# A nanobody against a bacterial GIY-YIG protein, change by change

The starting design was a 125-residue nanobody that sat against a helix and the neighbouring strand and loops of its target, a bacterial GIY-YIG domain-containing protein. Every structure and outcome here was computed, with a model's assessment of the predicted interface standing in for an experiment.

Target sequence: MYVVYLRNPKGDGKAGYYVGMTGLAPVQRFKNHKQGIKAAGVVKRCGERLVPRLYAHLNPMPYAKALEMEVALADSLRKRGFTVYGGH

Starting nanobody: EVQLQASGGGFVQPGGSLRLSCAASGYTLSRITVGWFRQAPGKEREFVSAIGGGTSGSTYYADSVKGRFTISRDNSKNTVYLQMNSLRAEDTATYYCAPVFLSHIYSVDVPDNYWGQGTQVTVSS

Predicted starting complex, target first:
Amino acid sequence: MYVVYLRNPKGDGKAGYYVGMTGLAPVQRFKNHKQGIKAAGVVKRCGERLVPRLYAHLNPMPYAKALEMEVALADSLRKRGFTVYGGH
Amino acid sequence: EVQLQASGGGFVQPGGSLRLSCAASGYTLSRITVGWFRQAPGKEREFVSAIGGGTSGSTYYADSVKGRFTISRDNSKNTVYLQMNSLRAEDTATYYCAPVFLSHIYSVDVPDNYWGQGTQVTVSS
Repeated sequence: MYVVYLRNPKGDGKAGYYVGMTGLAPVQRFKNHKQGIKAAGVVKRCGERLVPRLYAHLNPMPYAKALEMEVALADSLRKRGFTVYGGH
Repeated sequence: EVQLQASGGGFVQPGGSLRLSCAASGYTLSRITVGWFRQAPGKEREFVSAIGGGTSGSTYYADSVKGRFTISRDNSKNTVYLQMNSLRAEDTATYYCAPVFLSHIYSVDVPDNYWGQGTQVTVSS
């Protein structure tokens, strides 16, 4: 699991987050997003940095747990009032 | 390992409707993202639709089915539905549901052991 901080993704001056899953190291996956390699458009445009405090303690995890964690982590951030993206 | 079981397929005329069901035992579908996929003979499995888990419940559709298909979830029945309207001959396929990552909903990189048997939909004149 990894989380990316998004600068002003809606154009309203408010930050957002992107929650994703990868088999790669998070730094490599983030680089790929910024280079346009199988990238989520919002991460390519607005992604500024990884936020390890939100995800580092969750890795590694089994595939079945990762399926649930992608949903649960995004939900947790939304409950704190953040805009959360996923997918492409 | 979790397999999701698709059901509700059948024979239907062009323009007709069917509702598919996706169920699991021992697994709470509201806690995961569920995707629908289809495979016609001689073709690769392709993405059809997905519904996000948790409080979001965001829905996603392939361009070929937008406006005709509707995905939904009934948490009380632990079931995801795919309502298929305005069916066309090109919708003929075996339909599967599987757990997916929202970050990879358009990819069919789901491990083989997560695919169930599927349900056949045949749209014929």

Residues are numbered sequentially along each chain, not by an antibody scheme. The binder's CDR3 loop supplied most of the contacts: F101 lay among target M21, Y63, A66, L67 and E70, while binder L102 and S103 hydrogen-bonded to target E70. Binder P99 rested on target L67, and binder P111 and Y114 on target Y63. Further along the helix, I32 in CDR1 met target L67 and E68, and T55 in CDR2 hydrogen-bonded to target D75.

Each variant was made from, and compared with, the parent sequence, meaning the best design up to that point.

## 1. I32→N and G53→F

Binder I32 in CDR1, which lay against target L67 and E68, became asparagine, while G53 in CDR2, which grazed target V71, became phenylalanine. Predicted affinity decreased sharply, and the pair was dropped. The variant could not be placed reliably on the target. Losing a hydrophobic contact or crowding the helix with a ring could each have been responsible.

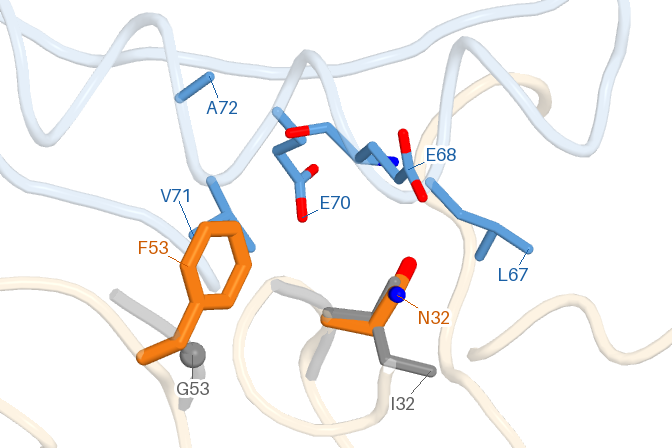
I32→N and G53→F overlaid on the parent's pose near target L67, E68 and V71, with old side chains in gray, new ones in orange and target residues in blue. These views use one predicted model apiece and draw its polar contacts as dashes; the text follows the consensus of the predictions, so the two can differ.

## 2. P99→A

Alanine replaced the CDR3 proline that rested on target L67. Computed binding stayed about level, so proline was retained. Alanine still touched that leucine, and binder Y106 gained a contact with target H88. The proline ring itself seemed dispensable when another small nonpolar residue took its place.

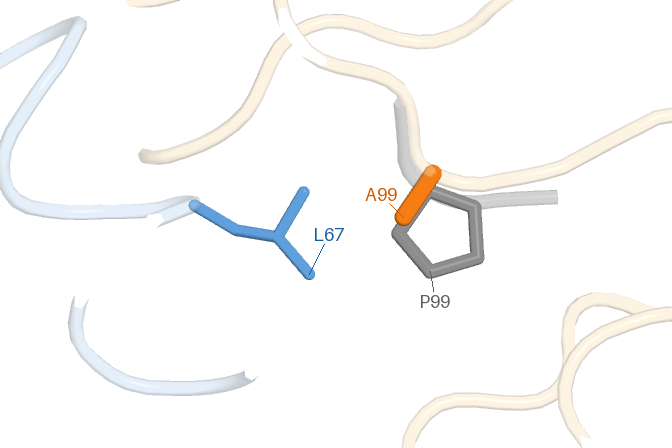
Binder P99→A beside target L67.

## 3. G54→K

In CDR2, G54 only brushed target V71 and D75 before it was changed to lysine. The modelled interaction was essentially unchanged, and the parent sequence stood. Lysine made fuller contact with both residues. Any benefit from placing its positive charge near an aspartate may have been offset by the cost of restraining a long, flexible side chain.

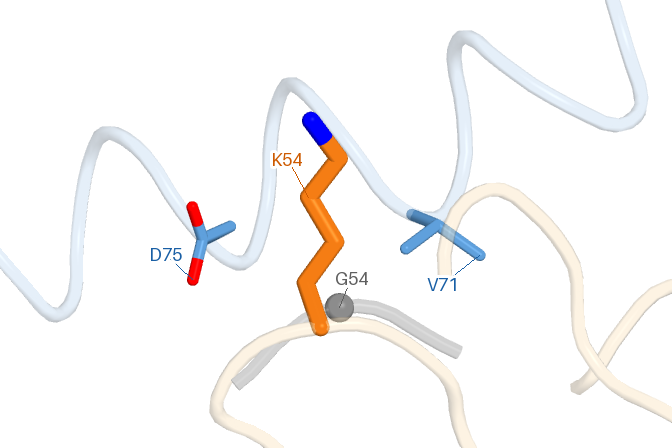
Binder G54→K with target V71 and D75.

## 4. S103→T

Threonine was substituted for CDR3 S103, which sat against target G20 and hydrogen-bonded to E70 and the M21 backbone. This variant was predicted to bind worse and was set aside. No dependable binding geometry emerged. Threonine keeps the hydroxyl but adds a methyl group, so the result suggested that the site had little spare room.

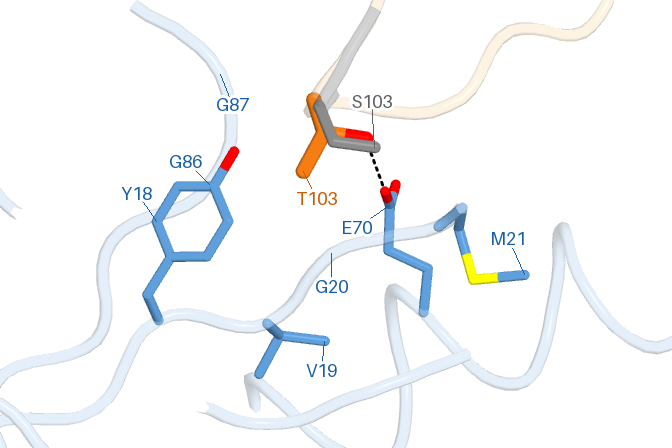
Binder S103→T among target G20, M21, E70 and their neighbours.

## 5. G54→D

Binder G54, in marginal contact with target V71 and D75, was next changed to aspartate. Computed binding went down, and glycine stayed. The variant's placement was uncertain, but repulsion from target D75 was a plausible cause, consistent with the tolerance of lysine at the same position.

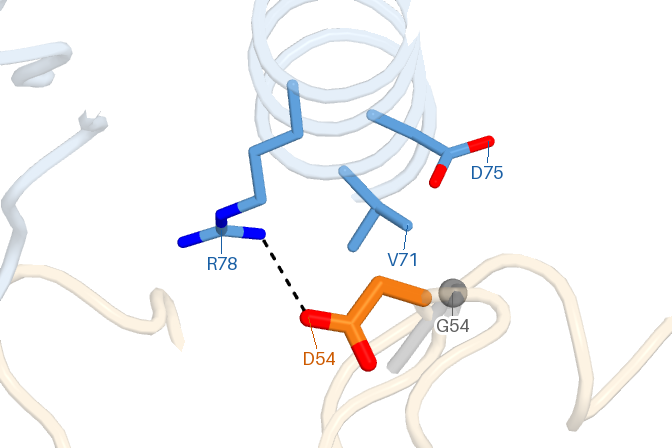
Binder G54→D near target V71, D75 and R78.

## 6. I32→E

This change put glutamate in place of the CDR1 isoleucine that leaned on target L67 and E68. It was expected to reduce affinity greatly and was not kept. Although no trustworthy complex was obtained, a carboxylate would probably be a poor neighbour for both a leucine and another glutamate. Both polar replacements of binder I32 thus pointed toward a need for hydrophobic contact, though only this one was tested alone.

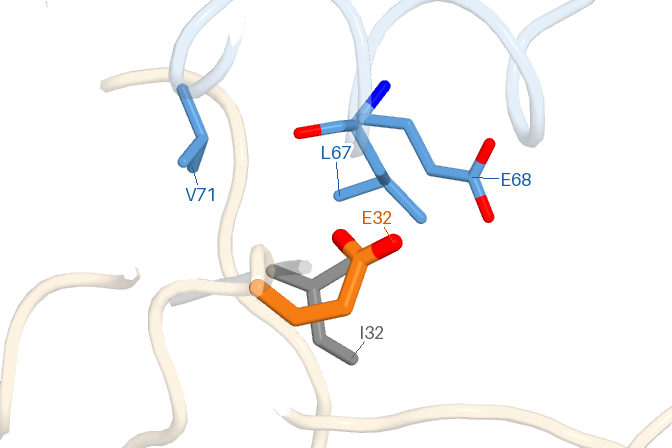
Binder I32→E superimposed on the parent's pose, with target L67, E68 and V71.

## 7. F101→Y and S103→G

Two CDR3 residues changed together. F101, surrounded by target M21, Y63, A66, L67 and E70, became tyrosine, and binder S103, hydrogen-bonded to target M21 and E70, became glycine. The modelled interaction got much weaker, leaving the parent sequence in place. The new contacts could not be read with confidence. One change added a hydroxyl to a largely nonpolar site and the other removed one from a polar site, so either might have hurt.

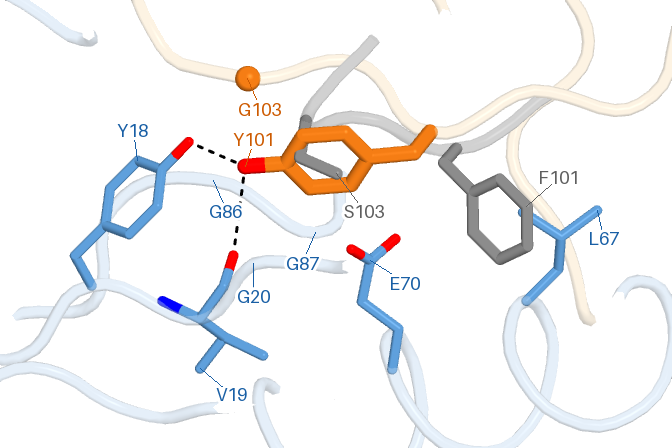
Binder F101→Y and S103→G with target residues including G20, L67 and E70.

## 8. S103→P

Proline replaced binder S103, which had bonded to target E70 through both its backbone and its side chain. Predicted affinity fell steeply, and the variant was discarded. It had no well-defined position on the target. Proline lacks both a hydroxyl and a backbone NH and restricts the loop's shape, so it probably could not reproduce serine's hydrogen bonds.

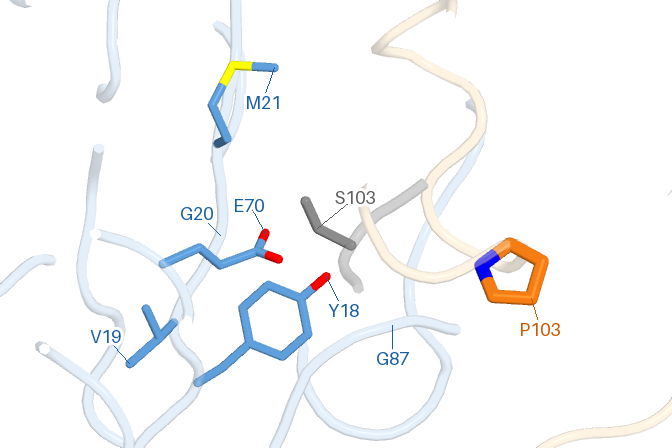
Binder S103→P laid onto the parent's pose near target G20, M21 and E70.

## 9. H104→R

H104 in CDR3, which scarcely reached target M21, became arginine. The variant was predicted to bind better and became the parent sequence. Arginine settled against that methionine. Its longer side chain has a hydrocarbon stretch before the charged tip, which may have provided packing that histidine could not.

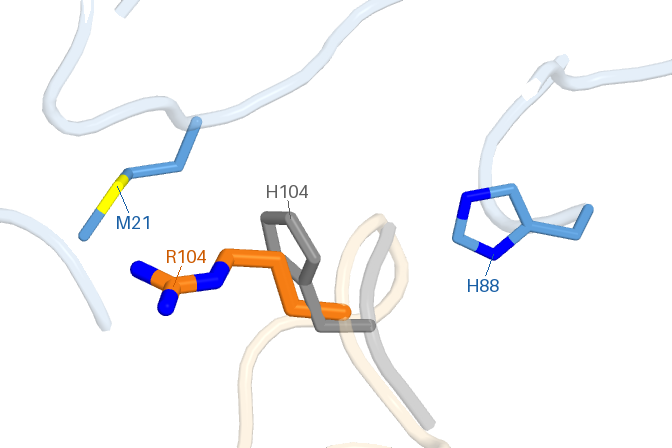
Binder H104→R beside target M21 and H88.

## 10. G53→Y and G54→S

Adjacent CDR2 glycines became tyrosine and serine; both had lightly touched target V71, and the second also target D75. Computed binding dropped a long way, and neither change was carried forward. The prediction gave no reliable arrangement. Both variants with an aromatic ring at binder position 53 had now fared badly, hinting at crowding, but each included a second change that could have been responsible.

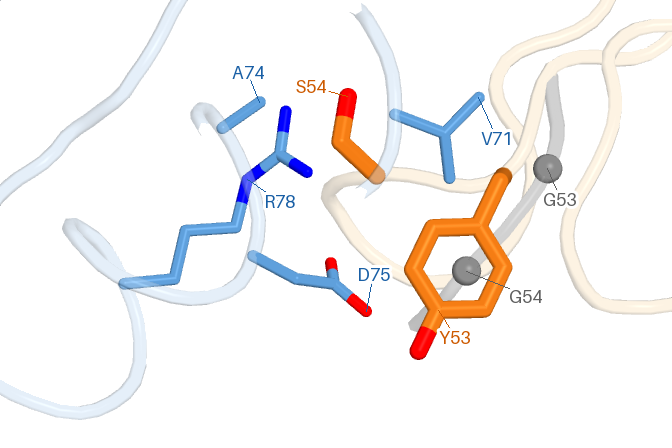
Binder G53→Y and G54→S overlaid on the parent's pose, with target V71, A74, D75 and R78.

## 11. F101→Y

Tyrosine was now tested alone in place of binder F101, the ring nestled among target M21, Y63, A66, L67 and E70. Predicted affinity decreased, so phenylalanine remained. Tyrosine touched the same residues, and the backbone of binder P99 even gained a hydrogen bond to target Y63. The contacts therefore did not explain the loss, although partly burying a hydroxyl might have carried a cost.

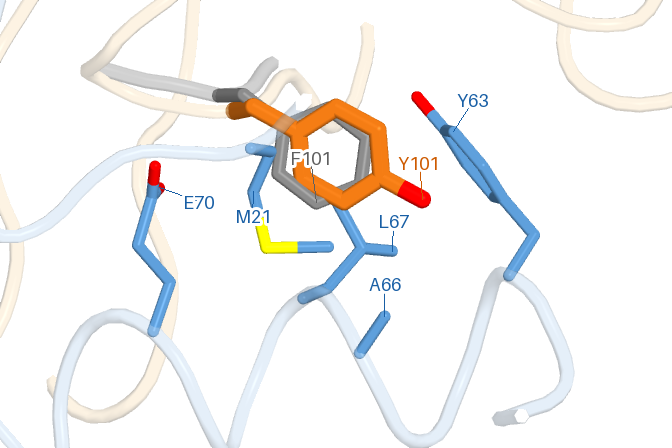
Binder F101→Y among target M21, Y63, A66, L67 and E70.

## 12. T33→N and V110→I

T33 in CDR1, at the fringe of target E70 and V71, became asparagine, and V110 in CDR3, just touching target Y63, became isoleucine. The modelled interaction got stronger, and both changes entered the parent sequence.

Binder N33 formed a hydrogen bond to target E70, whereas binder I110 remained peripheral. Elsewhere, binder S103 gained contact with target Y18 but lost its backbone bond to target E70, and binder Y27 lost its packing against target E68. An amide donating to a carboxylate was an appealing explanation, but the two changes were never separated.

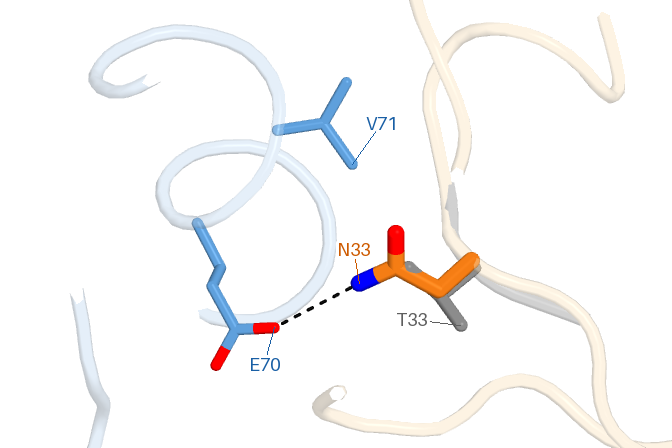
Binder T33→N next to target E70 and V71.

## 13. N33→F

The newly acquired binder N33, hydrogen-bonded to target E70, was exchanged for phenylalanine. The result was predicted to bind far worse, and asparagine was kept. No convincing bound structure was found. A phenyl ring cannot supply that hydrogen bond, and it was probably too bulky for a space that had accepted threonine and asparagine.

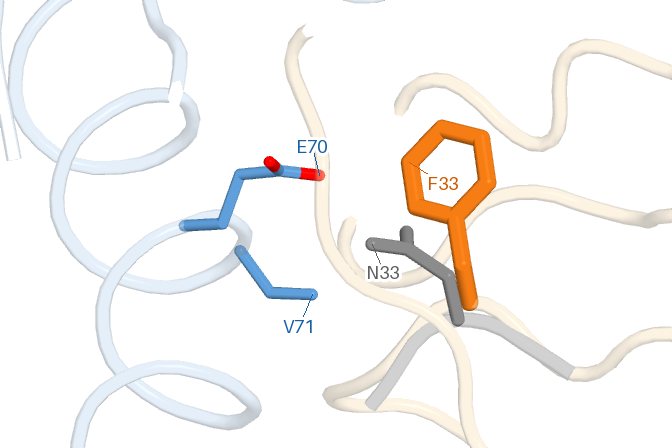
Binder N33→F superimposed on the parent's pose beside target E70 and V71.

## 14. I105→Y

Tyrosine replaced CDR3 I105, which made only glancing contact with H88, the target's last residue. Computed binding went up, and this variant took over as the parent sequence. The tyrosine lay against the histidine, suggesting that a broad, flat ring matched it better than a branched aliphatic side chain did.

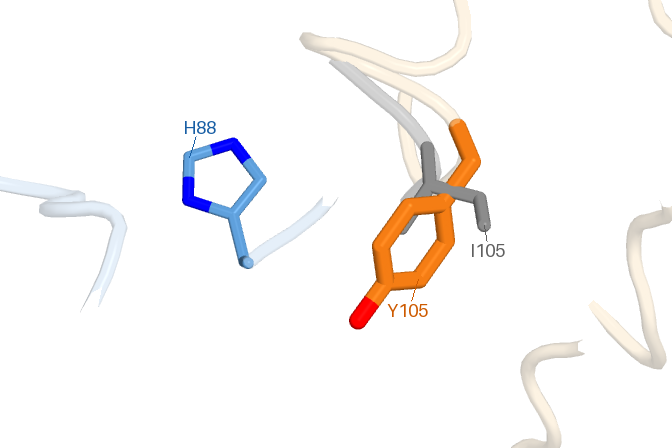
Binder I105→Y with target H88.

## 15. V100→F and S103→Q

Binder V100, which skimmed target L67, became phenylalanine, and binder S103 became glutamine. By this stage the serine sat on target G20 and hydrogen-bonded with target M21, E70, G86 and H88, its backbone bond to E70 restored. The pair was expected to reduce affinity severely and was rejected. The binding geometry was unresolved. Disruption of the serine's network would fit the earlier replacements there, though the added ring could also have contributed.

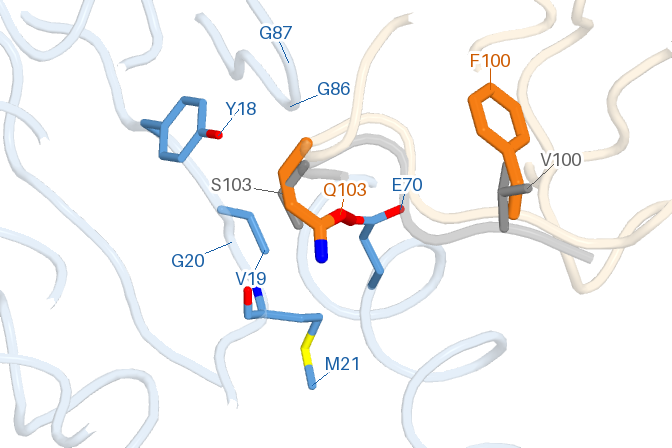
Binder S103→Q and V100→F with target residues including G20, M21, E70 and G86.

## 16. P99→I and Y114→K

Isoleucine replaced binder P99, which touched target L67, and lysine replaced binder Y114, which by now covered target Y63 and L67. The modelled interaction weakened greatly, so the parent sequence was unchanged. The model could not position the variant with confidence. Lysine may have been a poor substitute for a ring on this hydrophobic patch, or isoleucine too large where alanine had fitted.

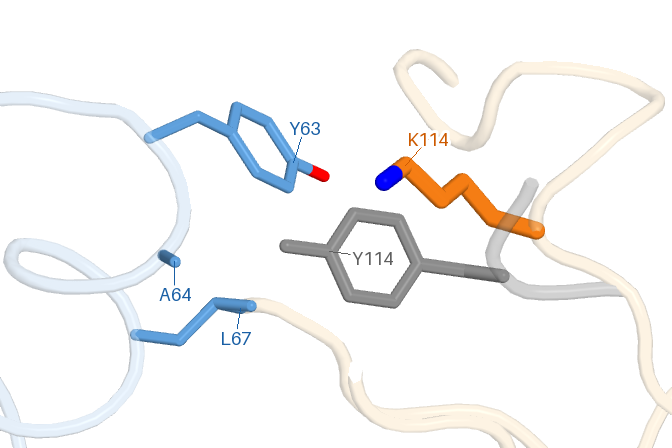
Binder Y114→K laid onto the parent's pose near target Y63, A64 and L67.

## 17. P111→G

P111 in CDR3, which rested against target Y63, became glycine. Predicted affinity decreased by a wide margin, and proline was retained. Glycine made no consistent contact with the target. The change probably cost both a favourable meeting of two rings and some of the stiffness that held the loop in shape.

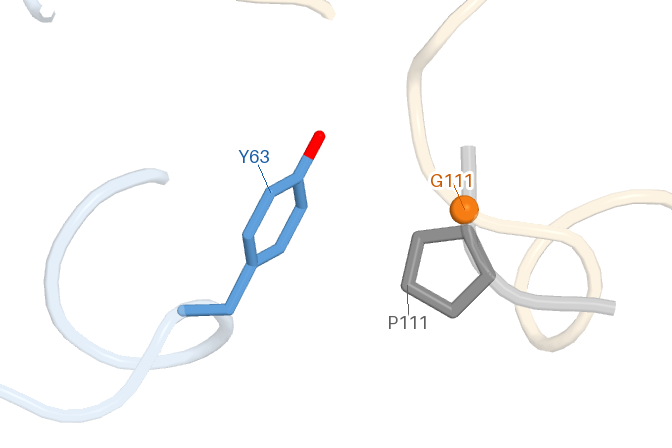
Binder P111→G beside target Y63.

## The final design and what the target wants

The best design was variant 14, which carried T33→N, H104→R, I105→Y and V110→I. It was predicted to bind far better than the starting nanobody, and its interface was modelled with confidence.

Final nanobody: EVQLQASGGGFVQPGGSLRLSCAASGYTLSRINVGWFRQAPGKEREFVSAIGGGTSGSTYYADSVKGRFTISRDNSKNTVYLQMNSLRAEDTATYYCAPVFLSRYYSVDIPDNYWGQGTQVTVSS

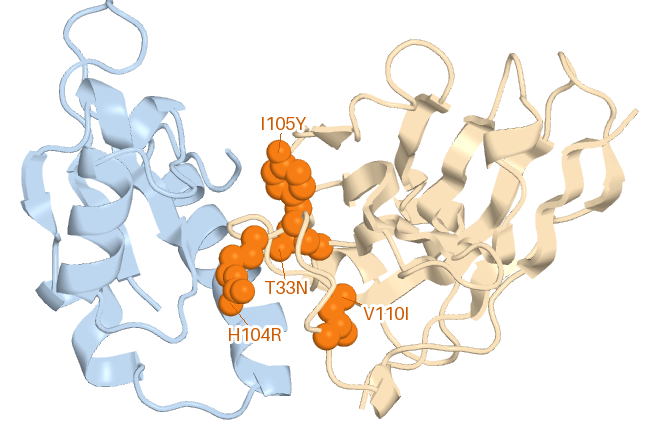
The whole final complex, with the target in pale blue, the binder in pale orange and side chains that differ from the start as orange spheres.

The predictions favored nonpolar cover for the target's Y63 and L67 patch: phenylalanine at binder position 101, a hydrophobic residue at 32, proline at 111, a small residue at 99 and, less certainly, an aromatic ring at 114. Around target E70 they favored compact hydrogen-bond donors, above all binder S103, supported by the backbone of L102 and by N33, which arrived together with I110. Beside this core, they rewarded the reach of binder R104 toward target M21 and the ring of binder Y105 against target H88.

The final model also had hydrogen bonds from binder Y27, T55 and framework Y60 to target E68, D75 and the G87 backbone, respectively, and binder Y106 lay against target H88. None of those binder positions was varied.

The predictions argued against replacing binder S103, adding a hydroxyl to F101, or introducing an acid at 32 or 54, a bulky ring at 33 or glycine at 111. Aromatic residues at binder position 53 were suspect too, though tested only in pairs. Overall, they favored preserving the closely fitted core and building on positions that had only just reached the target.